# Fitting a nanobody to an SCP2 domain

The target is an SCP2 domain-containing protein, or possibly just one domain of it. Its binding site is a largely hydrophobic helical surface beside the edge of a strand.

Target sequence: MEAIAEKIKARIAGSDFSRSVKFDCGADGVVVLDGTSVSTQNAAADCVISLSRDDLEAMVAGELSPTAAFMQGKLKVDGDMSVAMQLSQVL

Starting nanobody: EVQLVESGGGLVQPGRSLTLSCAASGSITDLTPMGWYRQAPGKQRELVAAILGSFIDYADSVKGRFTISRDNAKNSIYLQMNSLRPEDTALYYCARGKNYKSGKLYWGQGTQVTVSS

Backbone model:
């Protein structure tokens, strides 16, 4: 999870993202964003995006569209969907 | 319960164009994920195009030839299909997000597109 977290941190650095999002990969761990701060420590967030570690890695690499991932059942969103949309615009 | 009704399918020659329409019985917004899928005989259903707000994604096999669009006022999405090929022959389905937490979708009944000389 730390390698994925570092890639996300690099992508979100310098953005004005101000909400909190958790990427929940189940047993493989989590990546939690709070504004532009990124951690692998589990915490509450405004929006929780559930997906596999492999799918998260593909999304960060630009190989899997978040919209396509949702439509294909590869990710689920719990919480404020508008927060997930805001994050997609800055990554 | 939301109903999705596809229309615009038919039999066309290779190189021609068709426009598919999908009307939803409920309101759609920029936060409503929607898309077109297709299933050819003997193949798995595949995502062709998806739209969520300003974010649009296409399957590699249709990129540059197909265009998805959304009209929230008409509760509809469209698929403009140009330069059709025989391999585009399939039953085309409209899908709409039902529940973000479960990942479930609403599905239409499908409209047949046949590309043949």

Residues are numbered sequentially along each chain, not by an antibody scheme. All structures and outcomes here are computed predictions, plausible but unconfirmed by measurement.

The target's helices present T67, A68, F70, M71 and Q72, along with M81, S82, M85 and S88. Its strand supplies K76, V77 and D78, and a loop adds S65. Each candidate makes one mutation in the working design, the best nanobody so far.

## CDR1 and CDR2 against the helices

What happens when P33A replaces a CDR1 proline with alanine? The modelled interface improves, and the mutation is kept. Either residue rests against the target's F70, but CDR3's contacts shift: the binder's L105 now reaches F70 too, while its Y100 stops packing against the target's V77. Removing the rigid proline ring may let the loops settle more comfortably.

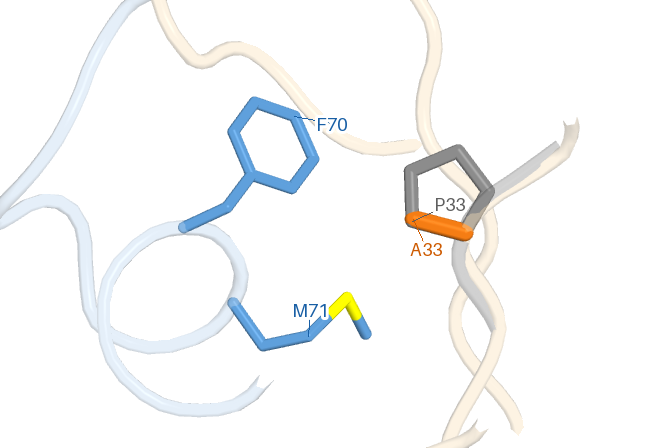
P33A beside target F70 and M71, with the old side chain in gray, the new one in orange and target residues in blue. Here and below, any dashes link polar atoms that lie close in one sampled model; the description keeps to bonds found in a majority of the models.

What does an extra methyl group do nearby, in G35A? It is predicted to be harmless, but brings no advantage, so glycine stays. Alanine turns a glancing contact with the target's M71 into real packing, while the binder's L47 loses contact with that same methionine. The two changes may simply cancel.

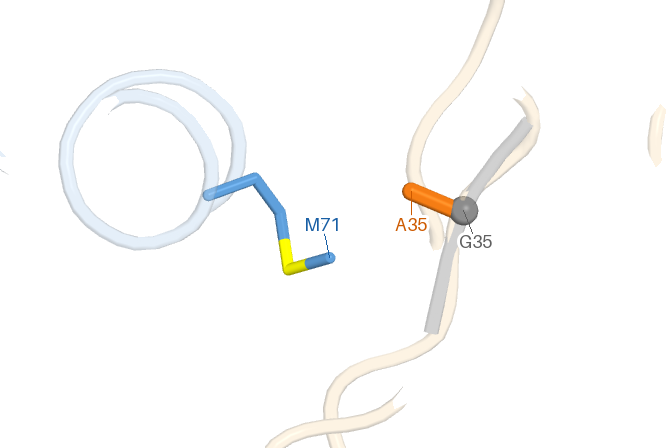
G35A with target M71.

How does F55L, which trades a CDR2 ring for leucine, fare? Predicted affinity is higher, and L55 joins the working design. Phenylalanine spans the target's M85, S88 and Q89, whereas leucine meets only M85, and the binder's A50 newly contacts the target's T67. The smaller side chain perhaps seats the loop better while keeping its one hydrophobic partner.

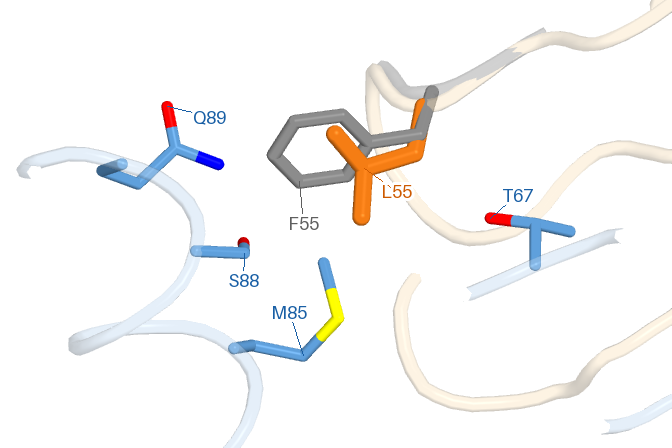
F55L with target T67, M85, S88 and Q89.

What if A50I enlarges that CDR2 alanine? The result is a large predicted loss, and the candidate is dropped. Alanine lies against the target's T67, but with isoleucine the complex has no reliable modelled arrangement. Crowding by the branched side chain is a plausible cause, though there are no contacts to confirm it.

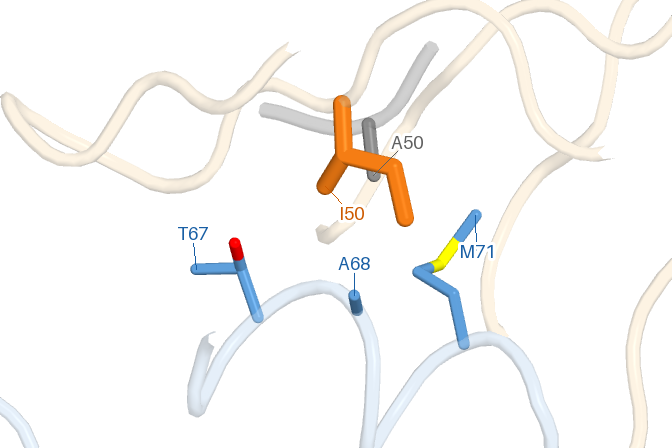
A50I with target T67, A68 and M71.

## CDR3 between helix and strand

Can leucine stand in for a CDR3 tyrosine, as in Y100L? The modelled interface deteriorates sharply, so tyrosine remains. Both residues contact the target's F70 and M81 and form a backbone hydrogen bond with its V77, and leucine adds packing against V77. Yet the binder's L31, L47 and L105 lose the target's S82, Q72 and F70, respectively. The tyrosine ring may help position the whole nanobody.

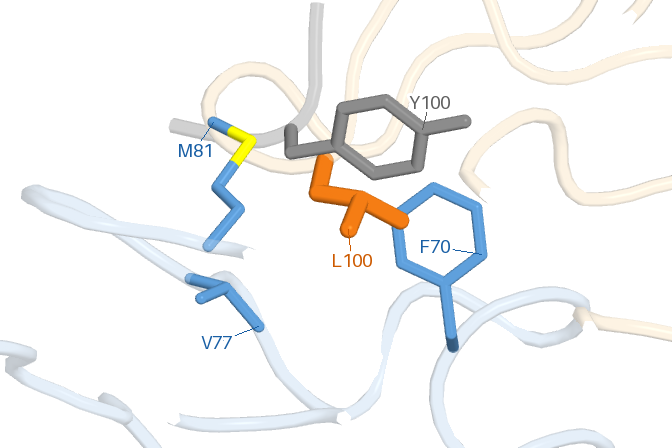
Y100L with target F70, V77 and M81.

And what of adding a ring later in CDR3, with L105F? This is predicted to be harmful and is not kept. Phenylalanine meets the target's F70 and M71 just as leucine does, and the binder even gains contacts elsewhere with the target's M71 and M81. The contacts do not explain the loss, a reminder that touching more need not mean fitting better.

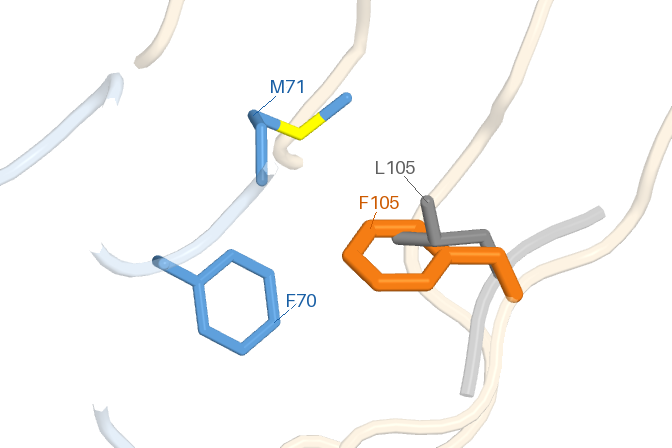
L105F with target F70 and M71.

How does the larger ring system of Y100W compare with tyrosine? Predicted affinity is lower, and Y100 stays. Tryptophan retains tyrosine's contacts and adds packing against the target's V77, but the binder's L31, A50 and D57 part from the target's S82, T67 and A68, respectively. Since it costs less than leucine, this position seems to prefer an aromatic ring, best at tyrosine's size.

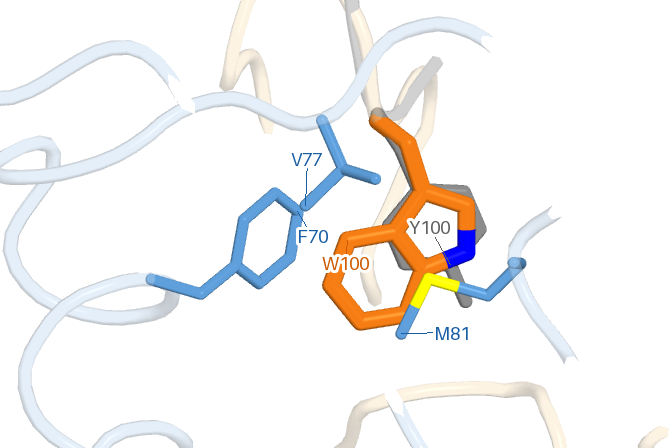
Y100W with target F70, V77 and M81.

What follows when L105M makes the CDR3 leucine a flexible methionine? A large predicted loss rules it out. The target's F70 and M71 remain in contact, though the binder's L52 loses the target's T67. Both side chains are hydrophobic, so leucine's compact, branched shape is probably what matters.

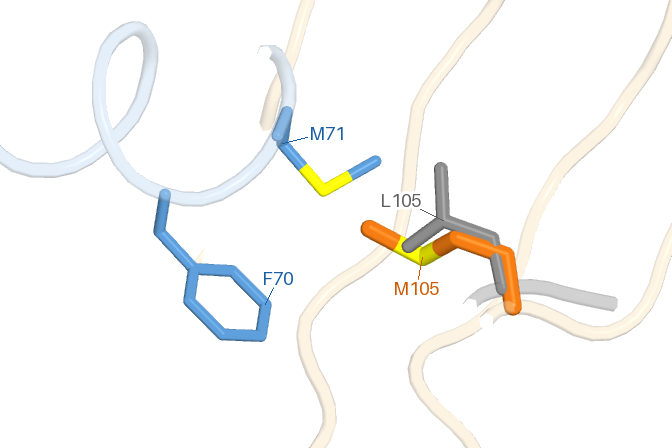
L105M with target F70 and M71.

Suppose G103D puts an acid into CDR3: what then? The mutation is predicted to be very harmful, and glycine is retained. Glycine only grazes the target's F70 and K76. Aspartate could in principle pair with that lysine, but no dependable complex emerges. The loop may need glycine's small size or backbone freedom.

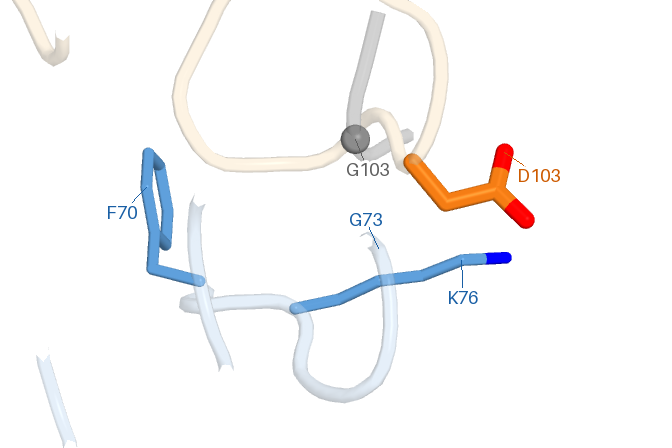
G103D with target F70, G73 and K76.

## The helical face and its rim

What does A33L, a bulkier residue in CDR1, bring? The modelled interface deteriorates, leaving A33 in place. Leucine extends beyond the target's F70 to T67 and M71. Amid other shifts, the binder's L47, L55 and L105 lose the target's Q72, M85 and F70, respectively. Bulk here appears to gain local contact at its neighbors' expense.

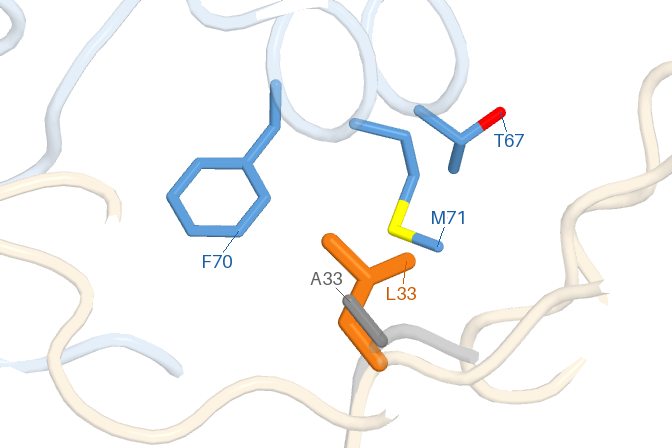
A33L with target T67, F70 and M71.

How is a charge received in CDR2, with L52D? Predicted affinity is much lower, so leucine stays. Leucine nestles against the target's T67 and M85, which aspartate hardly reaches, and the binder's L31 and A50 lose their packing too. A new hydrogen bond from the binder's D57 to the target's S65 does not compensate. A carboxylate is costly to pull out of water and probably ill suited to this greasy patch.

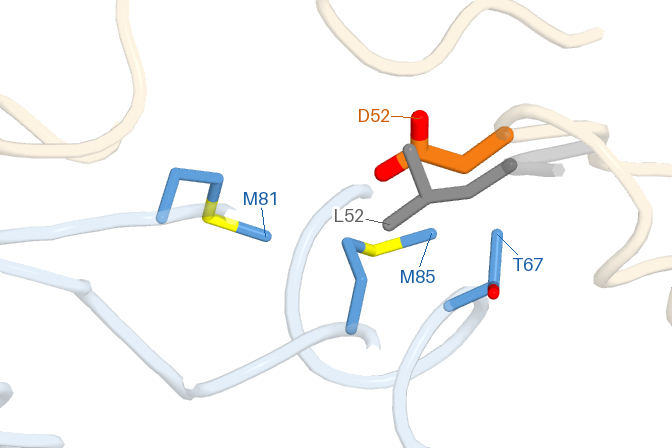
L52D with target T67, M81 and M85.

What about reversing a CDR2 charge with D57K? The predicted loss is large, and aspartate is retained. Both side chains lie against the target's S65 and A68, so the contacts offer no explanation. Either the positive charge or the extra length could be responsible.

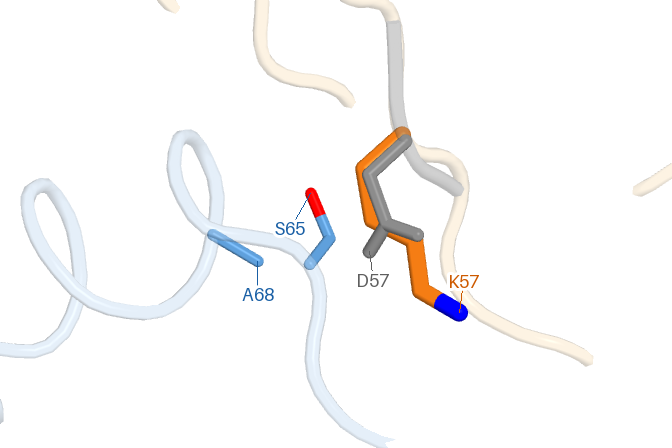
D57K with target S65 and A68.

## Small residues in CDR3 and CDR2

Does a longer acid behave differently in CDR3, as G103E? It too is predicted to be very harmful and is discarded. Where glycine skims the target's F70 and K76, glutamate leaves the complex without a trustworthy arrangement. With only acids tried, a dislike of negative charge cannot be separated from a need for glycine.

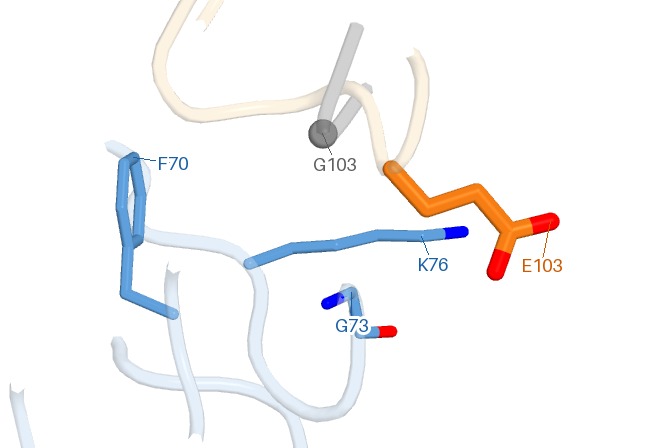
G103E with target F70, G73 and K76.

What does a hydroxyl group do in CDR2, through A50S? Predicted affinity is essentially unchanged, and the working design keeps alanine. Serine contacts the target's T67 as alanine does, suggesting that a little polarity is acceptable if the residue stays small.

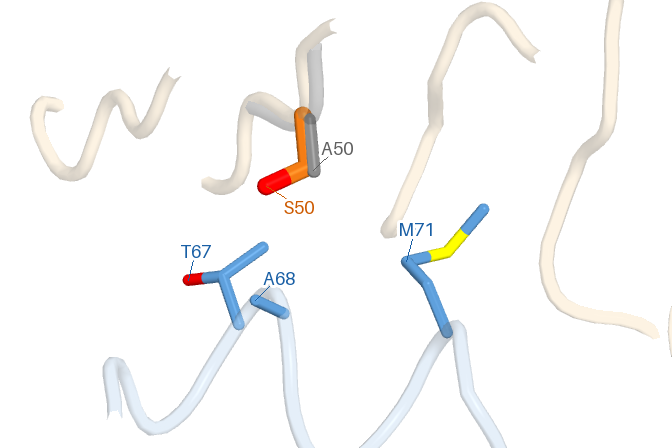
A50S with target T67, A68 and M71.

And if G97V gives a different CDR3 glycine a side chain? The modelled interface improves greatly, and V97 is carried forward. Glycine scarcely reaches the target's F70, whereas valine packs against it with no contacts lost elsewhere. It probably fills a hydrophobic gap beside the ring.

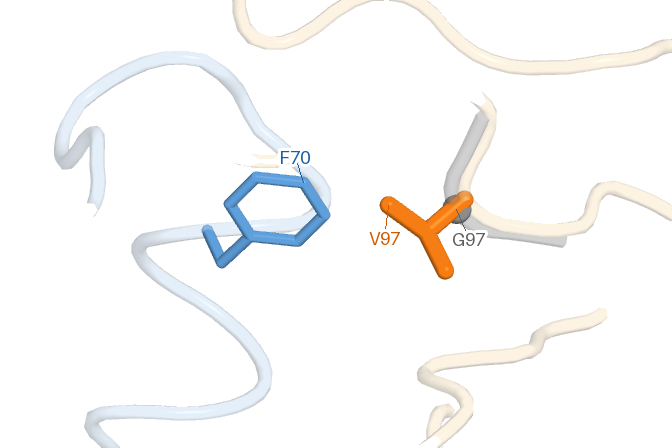
G97V with target F70.

How does the longer polar side chain of A50Q fare in CDR2? It brings a large predicted loss and is set aside. In the current working design, alanine only brushes the target's T67 and M71. Glutamine presses against T67 and A68, while the binder's D57 loses the target's A68 and gains a hydrogen bond to its S65. Taken with isoleucine and serine, this points to a size limit.

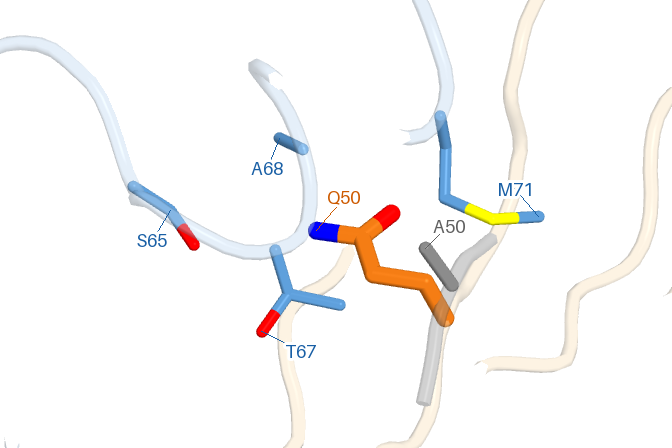
A50Q with target S65, T67, A68 and M71.

## Leucines facing the target's methionines

What comes of L105T, which puts threonine in CDR3? Predicted affinity is far lower, so leucine remains. Threonine makes no lasting contact where leucine covers the target's F70 and M71. The binder's A50 picks up M71, but its L52 loses the target's T67. Threonine is likely too short and too polar for this spot.

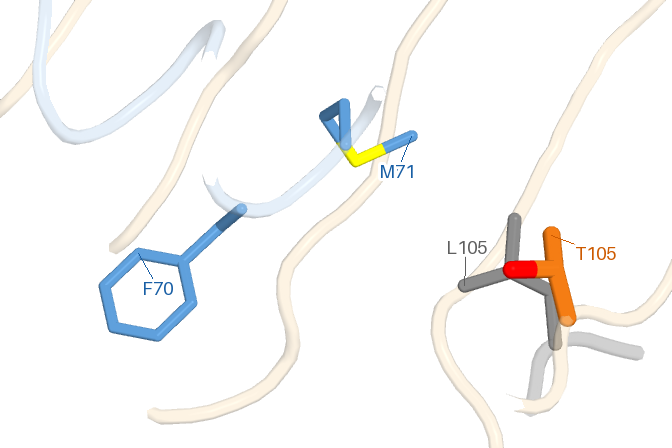
L105T with target F70 and M71.

What if L31V shortens a CDR1 leucine but keeps it hydrophobic? The modelled interface deteriorates, and L31 stays. Leucine lies against the target's S82 and M85, while valine only just reaches M81 and M85. The missing carbon seems to cost the reach needed for close packing.

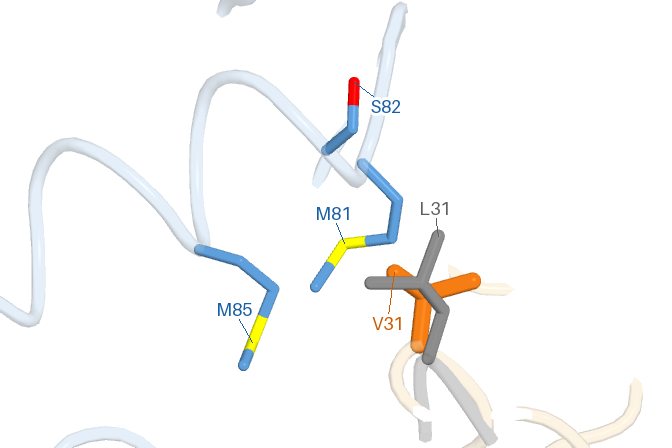
L31V with target M81, S82 and M85.

## The interface as a whole

The best design overall is P33A+F55L+G97V, with a confidently modelled interface and a large predicted gain over the start.

Final nanobody: EVQLVESGGGLVQPGRSLTLSCAASGSITDLTAMGWYRQAPGKQRELVAAILGSLIDYADSVKGRFTISRDNAKNSIYLQMNSLRPEDTALYYCARVKNYKSGKLYWGQGTQVTVSS

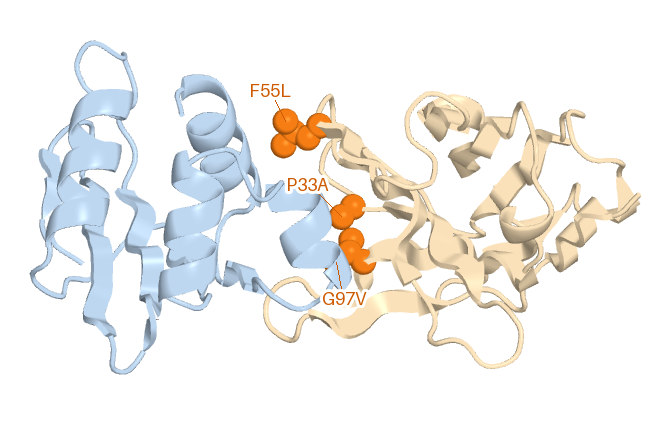
The final complex, with the target in pale blue, the binder in pale orange and the side chains that differ from the start as orange spheres.

So what does this target want from a binder? The predictions favor well-sized hydrophobic side chains around its F70, M71, M81 and M85. Around F70, that means a small A33, a branched V97, an aromatic Y100 and leucine at 105 on the binder. Around M85, it means leucines at 31, 52 and 55.

The binder's framework Y37 and L47 also cover the target's M71, with Y37 hydrogen bonding to its backbone. In CDR3, Y100 and K101 form backbone hydrogen bonds with the target's V77, and K101 makes a salt bridge with its D78. Y37, L47 and K101 are never mutated, so their importance is untested.

The predictions also favor keeping binder position 50 small, 57 as aspartate rather than lysine, and 52 and 103 free of acids. They disfavor bulk at 33, shortening at 31, and every replacement tried at 100 and 105. Added bulk is favored where it appears to fill a gap without displacing the contacts around it.